Engineer: The target is a peptidase C51 domain-containing protein from Actinomycetota, possibly a single domain of it.

Target sequence: MLAILLSGPYAQPAHADAAPAPAPALRTAAFDASGYPWPAQDGWALDGHGYWEGECTSFVAWALRHDGRPRSKWPDFLGNAWHWTGSALVTMPQPGDVAQWDAGYDGADSLGHVAYVVGANAGGTYIVDEYNWYTFHRFDTRVIAPNEPSRYLRF

Starting minibinder: QEFTPEEREVQGEEFVEDEIPDMREALEEMRAEGDPIAEALERFLELFDQSMEAAFNDPEVREHGPEIMERVWEYRYRQRRRRLAAAQ

Folding the sequences together gives this model.
Amino acid sequence: MLAILLSGPYAQPAHADAAPAPAPALRTAAFDASGYPWPAQDGWALDGHGYWEGECTSFVAWALRHDGRPRSKWPDFLGNAWHWTGSALVTMPQPGDVAQWDAGYDGADSLGHVAYVVGANAGGTYIVDEYNWYTFHRFDTRVIAPNEPSRYLRF
Amino acid sequence: QEFTPEEREVQGEEFVEDEIPDMREALEEMRAEGDPIAEALERFLELFDQSMEAAFNDPEVREHGPEIMERVWEYRYRQRRRRLAAAQ
């Protein structure tokens, strides 16, 4: 079979235009994080979706499968966190968007990092649910500044 | 548990690009500290150079896999701390 495409399937998605935000409100995620199947995974196990159980990628991909979006939007097999691309980049994330850090950016390690946006505060910060940031393969929730990640992805 | 064909393709590329360099650096630090898990990580790296499937499925590697992953994570965490300190 001949190689037909000279560029990979990961052309940068078009930026979503920022809509005027309604008055800021804290919104909760559509999923319950306690439903993640591997909350204390000690390592060396694959989640069946292209990620290691307990890694930030496994958790965020799980969250995206469980927040009510159609199956066509589920991000299996995207690689390490800094490799992820979504359908669009957004400047004003909403619950369901993904905060992404490039490798080594603002505290992320050599694999990058992803976190699931669960809400926004009136002061302009965001709330994320994540794994593997503070403690090996463990859950946490953080408040982040808008520019703390490298970008925000929409799936 | 073994990789699916799709997982093997993705994991192979990522391990060469993202994981193996960190594992080699972590191994050097582990050896210097006398960490007994260093032997299992060294075995993984030697096998990976020959066969990714053999490396991931080796019984000694699998027995110590969790400790290998945690050690590499700890190495990355220390590197993050060093980068932050150097930027100040």

Analyst: Every structure and outcome here is computed, and none has been confirmed by experiment.

Engineer: The first design makes the edit P66S in the binder's fourth helix, where the proline rests against target D42. What happens?

Analyst: It scores far below the starting sequence, and the model cannot place it on the target with confidence. Proline's rigid ring may fix the local backbone shape in a way that serine cannot.

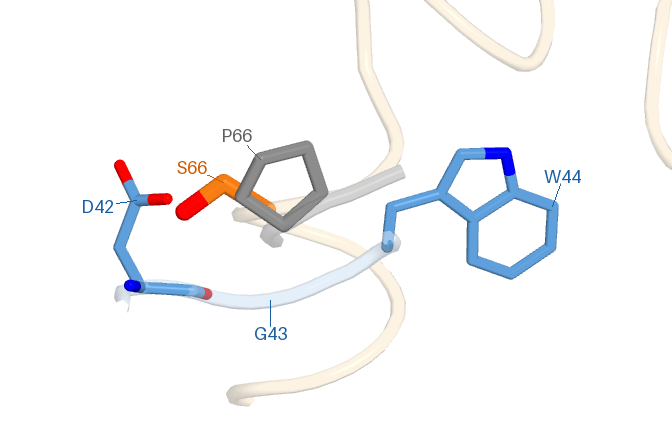
P66S is overlaid on the earlier pose near target D42, G43 and W44, with the old side chain gray, the new one orange and target residues blue. Dashes in these pictures mark polar contacts in a single prediction; some don't hold up in repeat predictions, and the text doesn't count them.

Engineer: What about R80Q? Binder R80, further along that helix, lies against target G107 and hydrogen bonds to its backbone.

Analyst: The modelled interface deteriorates sharply, leaving no reliable pose. Glutamine can donate hydrogen bonds too, but it is shorter and uncharged, so this loop probably calls for arginine's reach or charge.

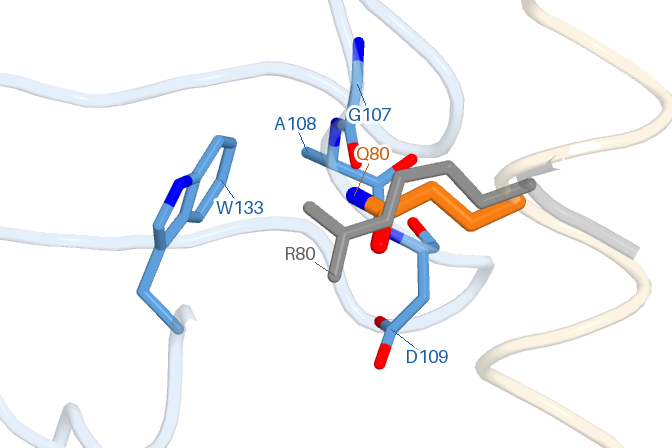
R80Q is overlaid on the earlier pose beside target G107, A108, D109 and W133.

Engineer: Next come D18E and E70R together. In the binder's first helix, D18 hydrogen bonds to target N80, W82 and H83. In the fourth, E70 touches target F136.

Analyst: This design ranks higher and becomes the parent sequence. E18 keeps those hydrogen bonds and also packs against H83. R70 still touches F136 and forms a salt bridge with target D42, though it sits near the like charge of target R138. The pose shifts, and binder R76 loses its hydrogen bond to target S110. Either edit could be helping, and their effects cannot be separated.

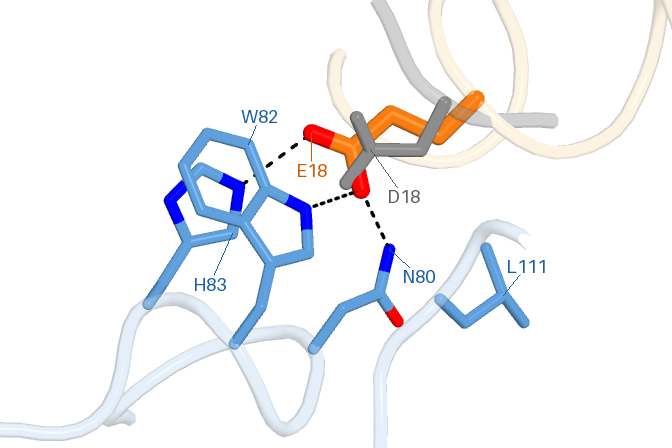
D18E is shown with target N80, W82, H83 and L111.

Engineer: How does the pair M23V and I68Y fare? Both original binder residues lean on target W44, from the first and fourth helices respectively.

Analyst: It is expected to be a much weaker binder than the parent sequence, and its placement is uncertain. Valine shortens one side chain and tyrosine enlarges the other, so either could spoil the fit around the tryptophan.

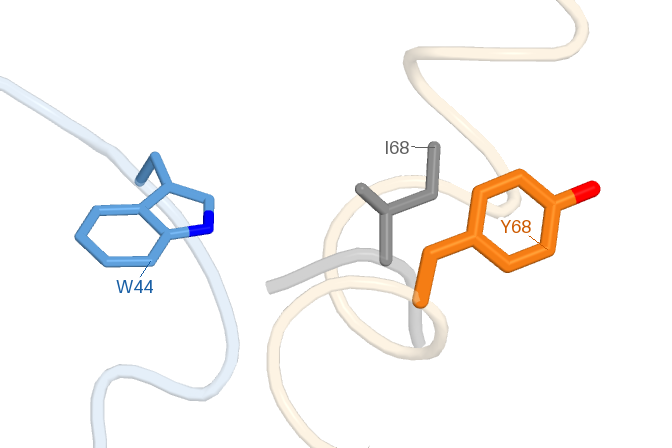
I68Y is shown next to target W44.

Engineer: Back at binder position 70, the edit is R70N. The arginine pairs with target D42 and lies on F136.

Analyst: That ranks far lower. Asparagine has no salt bridge and only grazes F136. Both glutamate and arginine pack on that ring, so length seems to matter here, with the positive charge offering an additional link to D42.

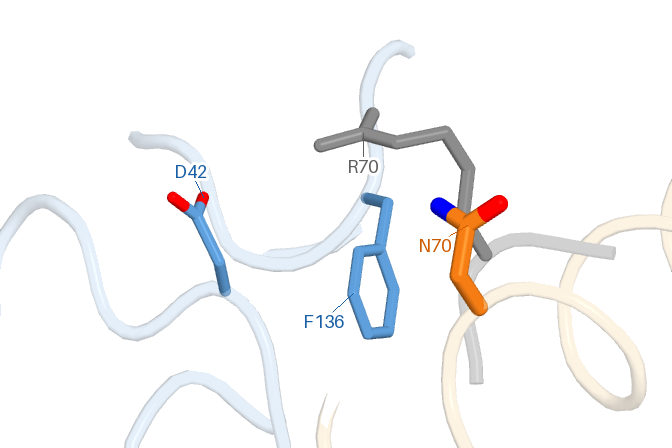
R70N is shown with target D42 and F136.

Engineer: Now take E18P with F56Y. Binder E18 hydrogen bonds to target N80, W82 and H83, while F56, in the third helix, contacts target W44 and W52.

Analyst: The design is predicted to bind far more weakly, and no dependable pose emerges. Proline removes the carboxylate and tends to disrupt a helix, while tyrosine brings a hydroxyl into a hydrophobic contact. Either or both could be responsible.

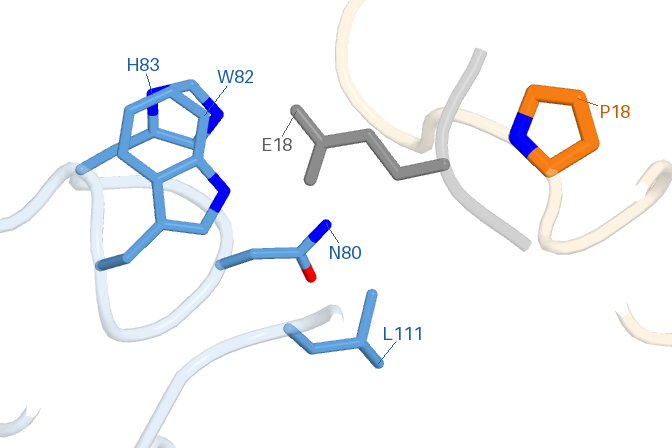
E18P is overlaid on the earlier pose near target N80, W82, H83 and L111.

Engineer: And F15K? That phenylalanine in the binder's first helix sits against target W52.

Analyst: It scores well below the parent sequence, without a trustworthy placement. A flexible, charged lysine is probably a poor substitute for an aromatic ring beside tryptophan, and it may also disturb the binder's own packing.

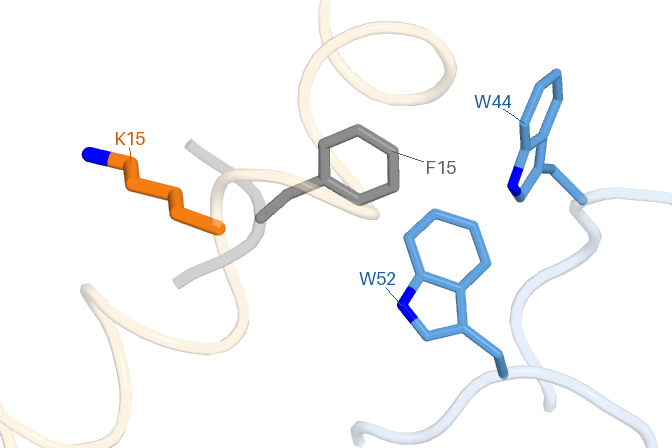
F15K is overlaid on the earlier pose beside target W44 and W52.

Engineer: What does V10I do? The valine, also in the binder's first helix, has no consistent contact with the target.

Analyst: The modelled interface improves, so I10 joins E18 and R70 in the parent sequence. Isoleucine just brushes target F77. Its extra carbon may extend the hydrophobic contact toward that ring, though so light a touch is only a tentative explanation.

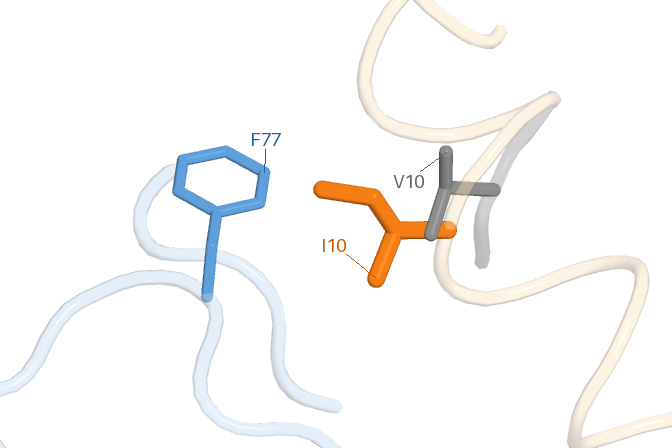
V10I is shown next to target F77.

Engineer: Then there is E18N on its own. Binder E18 hydrogen bonds to target N80, W82 and H83, and packs against the last two.

Analyst: This is expected to be a far weaker binder. N18 loses those hydrogen bonds and touches target L111 instead. Elsewhere, binder W73 loses its bond to the backbone of target N132. Aspartate is about as long as asparagine and does bond to this patch, which suggests that the acidic group is what counts.

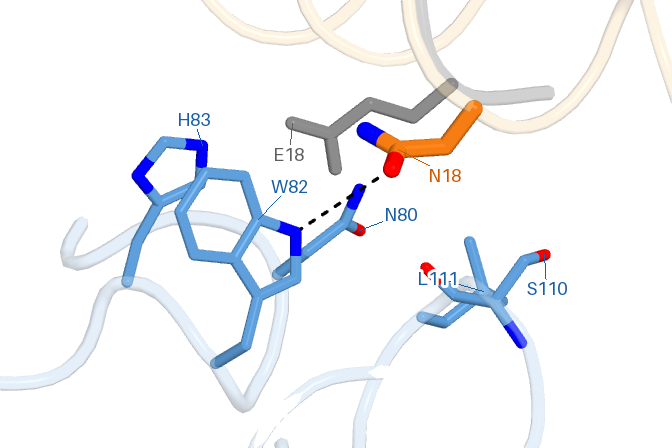
E18N is shown with target N80, W82, H83, S110 and L111.

Engineer: What about W73H? This tryptophan in the binder's fourth helix hydrogen bonds to target N132 and covers Y134, T135 and F136.

Analyst: It ranks much lower, and the model finds no convincing arrangement for the complex. Histidine retains a ring that can donate a hydrogen bond, but it is probably too small to span that loop as tryptophan does.

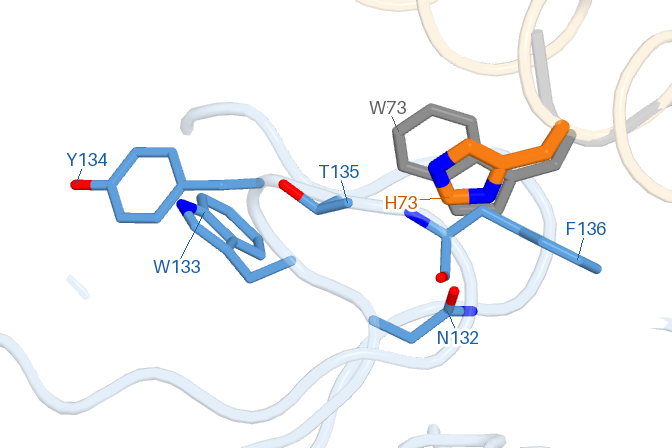
W73H is shown with target N132, W133, Y134, T135 and F136.

Engineer: Earlier in that helix comes G65K. The binder's glycine only skims target D42, G43 and W44.

Analyst: The modelled interface deteriorates badly, even though lysine packs against W44. The helix may need to approach this loop closely, leaving little room for a long side chain. Gaining a contact does not guarantee a better fit.

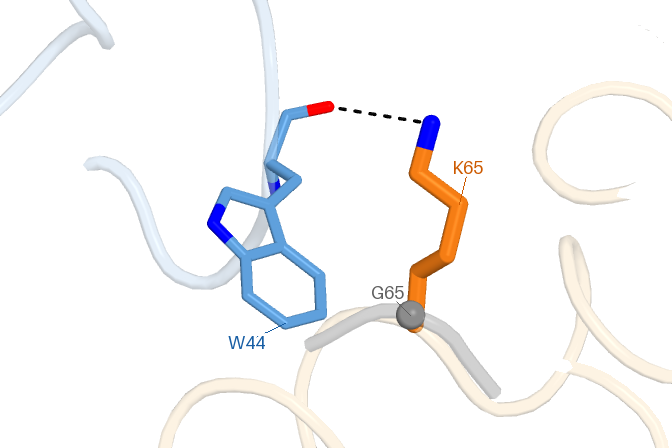
G65K is shown next to target W44.

Engineer: How about R83D, near the binder's C-terminus? The arginine hydrogen bonds to the backbone of target A108.

Analyst: It scores below the parent sequence. Aspartate makes no lasting target contact, and binder R80 loses its bond to the backbone of target W133. A short acid cannot donate arginine's hydrogen bond, and it may be unwelcome near target D109.

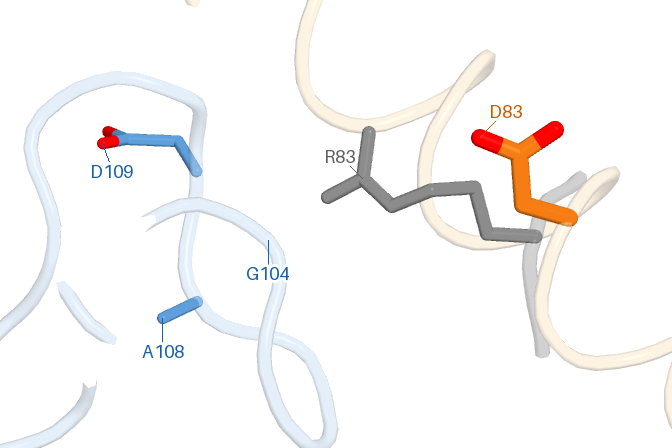
R83D is shown with target G104, A108 and D109.

Engineer: Another design combines E7D and R80L. Binder E7, in the first helix, touches target F77. Binder R80 now bonds to the backbones of target G107 and W133, packing on both and on A108 and D109.

Analyst: The pair is predicted to bind much more weakly, with no settled pose. Leucine's side chain cannot hydrogen bond, and a loss here would agree with R80Q. However, the shorter aspartate could also lose touch with F77, so neither edit can be singled out.

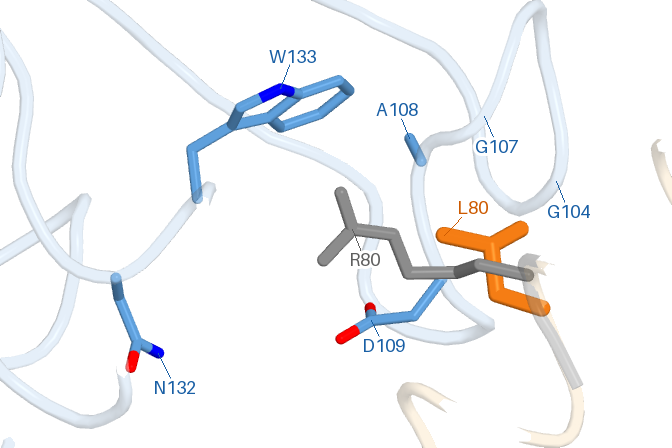
R80L is overlaid on the earlier pose near target G107, A108, D109 and W133.

Engineer: What follows from E19H? This glutamate in the binder's first helix only lightly touches target W52, N80 and L111.

Analyst: The design ranks far lower. Histidine packs on L111, but the pose shifts. Binder E14 gains a hydrogen bond to target H83 while leaving G79, and binder M69 loses target G43 and H137. The ring may nudge the binder out of its better seating.

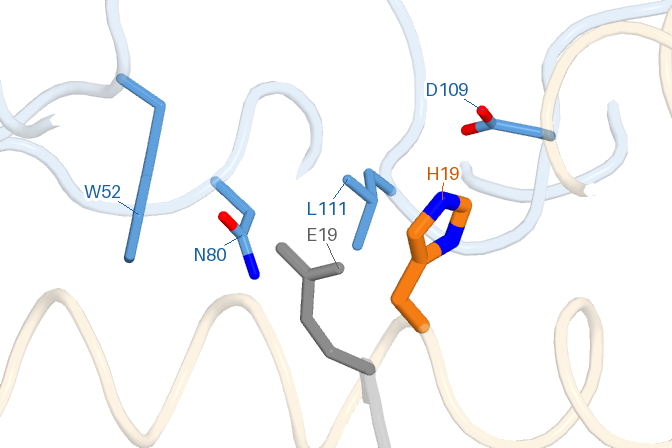
E19H is shown with target W52, N80, D109 and L111.

Engineer: And E17I, nearby in the same helix? Binder E17 makes no regular contact with the target.

Analyst: It is expected to be a weaker binder. Isoleucine does not engage the target either. Some contacts elsewhere are gained and others lost, including the bond from binder E14 to the backbone of target N80. The contacts offer no direct explanation.

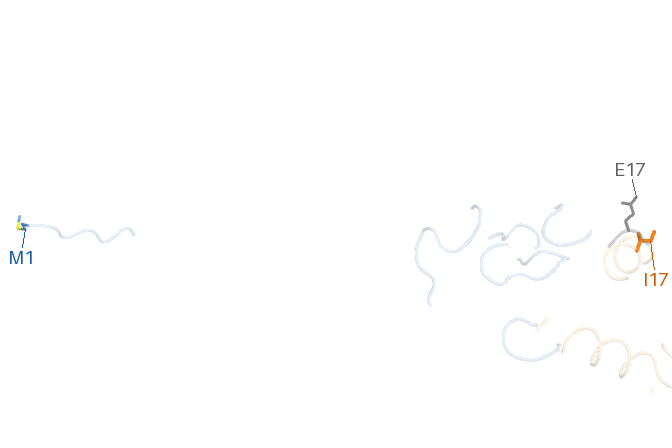
E17I is shown with target M1.

Engineer: What about Q11F? In the binder's first helix, Q11 hydrogen bonds to the backbone of target G50.

Analyst: This scores above the parent sequence and is carried forward. Phenylalanine gives up the hydrogen bond and packs against target L46, G50 and Y51. Covering that largely hydrophobic patch is probably worth more than the polar contact it replaces.

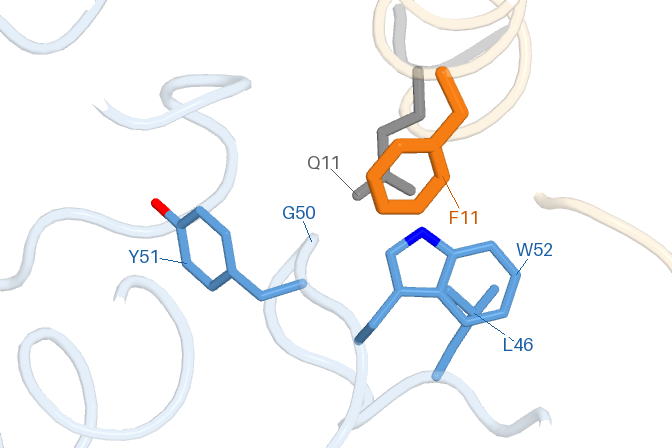
Q11F is shown with target L46, G50, Y51 and W52.

Engineer: Which design is best overall?

Analyst: That last one, carrying V10I, Q11F, D18E and E70R. It ranks far higher than the start, and its predicted interface is confident.

Final sequence: QEFTPEEREIFGEEFVEEEIPDMREALEEMRAEGDPIAEALERFLELFDQSMEAAFNDPEVREHGPEIMRRVWEYRYRQRRRRLAAAQ

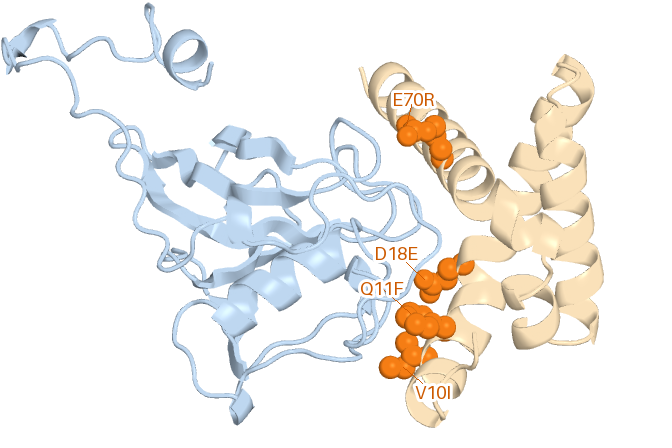
The whole final complex has the target in pale blue, the binder in pale orange and the side chains that differ from the start as orange spheres.

Engineer: So what does this target want from a binder?

Analyst: The predictions favor hydrophobic packing on its exposed aromatic residues, with well-placed polar groups alongside. In the binder's first helix, that means I10 by target F77, an aromatic F11 on target L46, G50 and Y51, and keeping F15. It also means an acid at position 18 for target N80, W82 and H83, with binder E14 bonding close by. Binder F44, F56, V61, I68 and M69 supply hydrophobic contact around target W44, though none is tested alone.

In the binder's fourth helix, they favor P66 and a long, positive R70 by target D42, and the broad ring of W73 across the target loop from N132 to F136. Arginines at binder positions 80 and 83 reach the backbone of target G107 and A108, respectively.

The predictions argue against shortening those side chains, neutralizing the acid at 18, or putting lysine at 15 or 65. They also disfavor histidine at 19 and isoleucine at 17, so even binder positions with little or no target contact need care.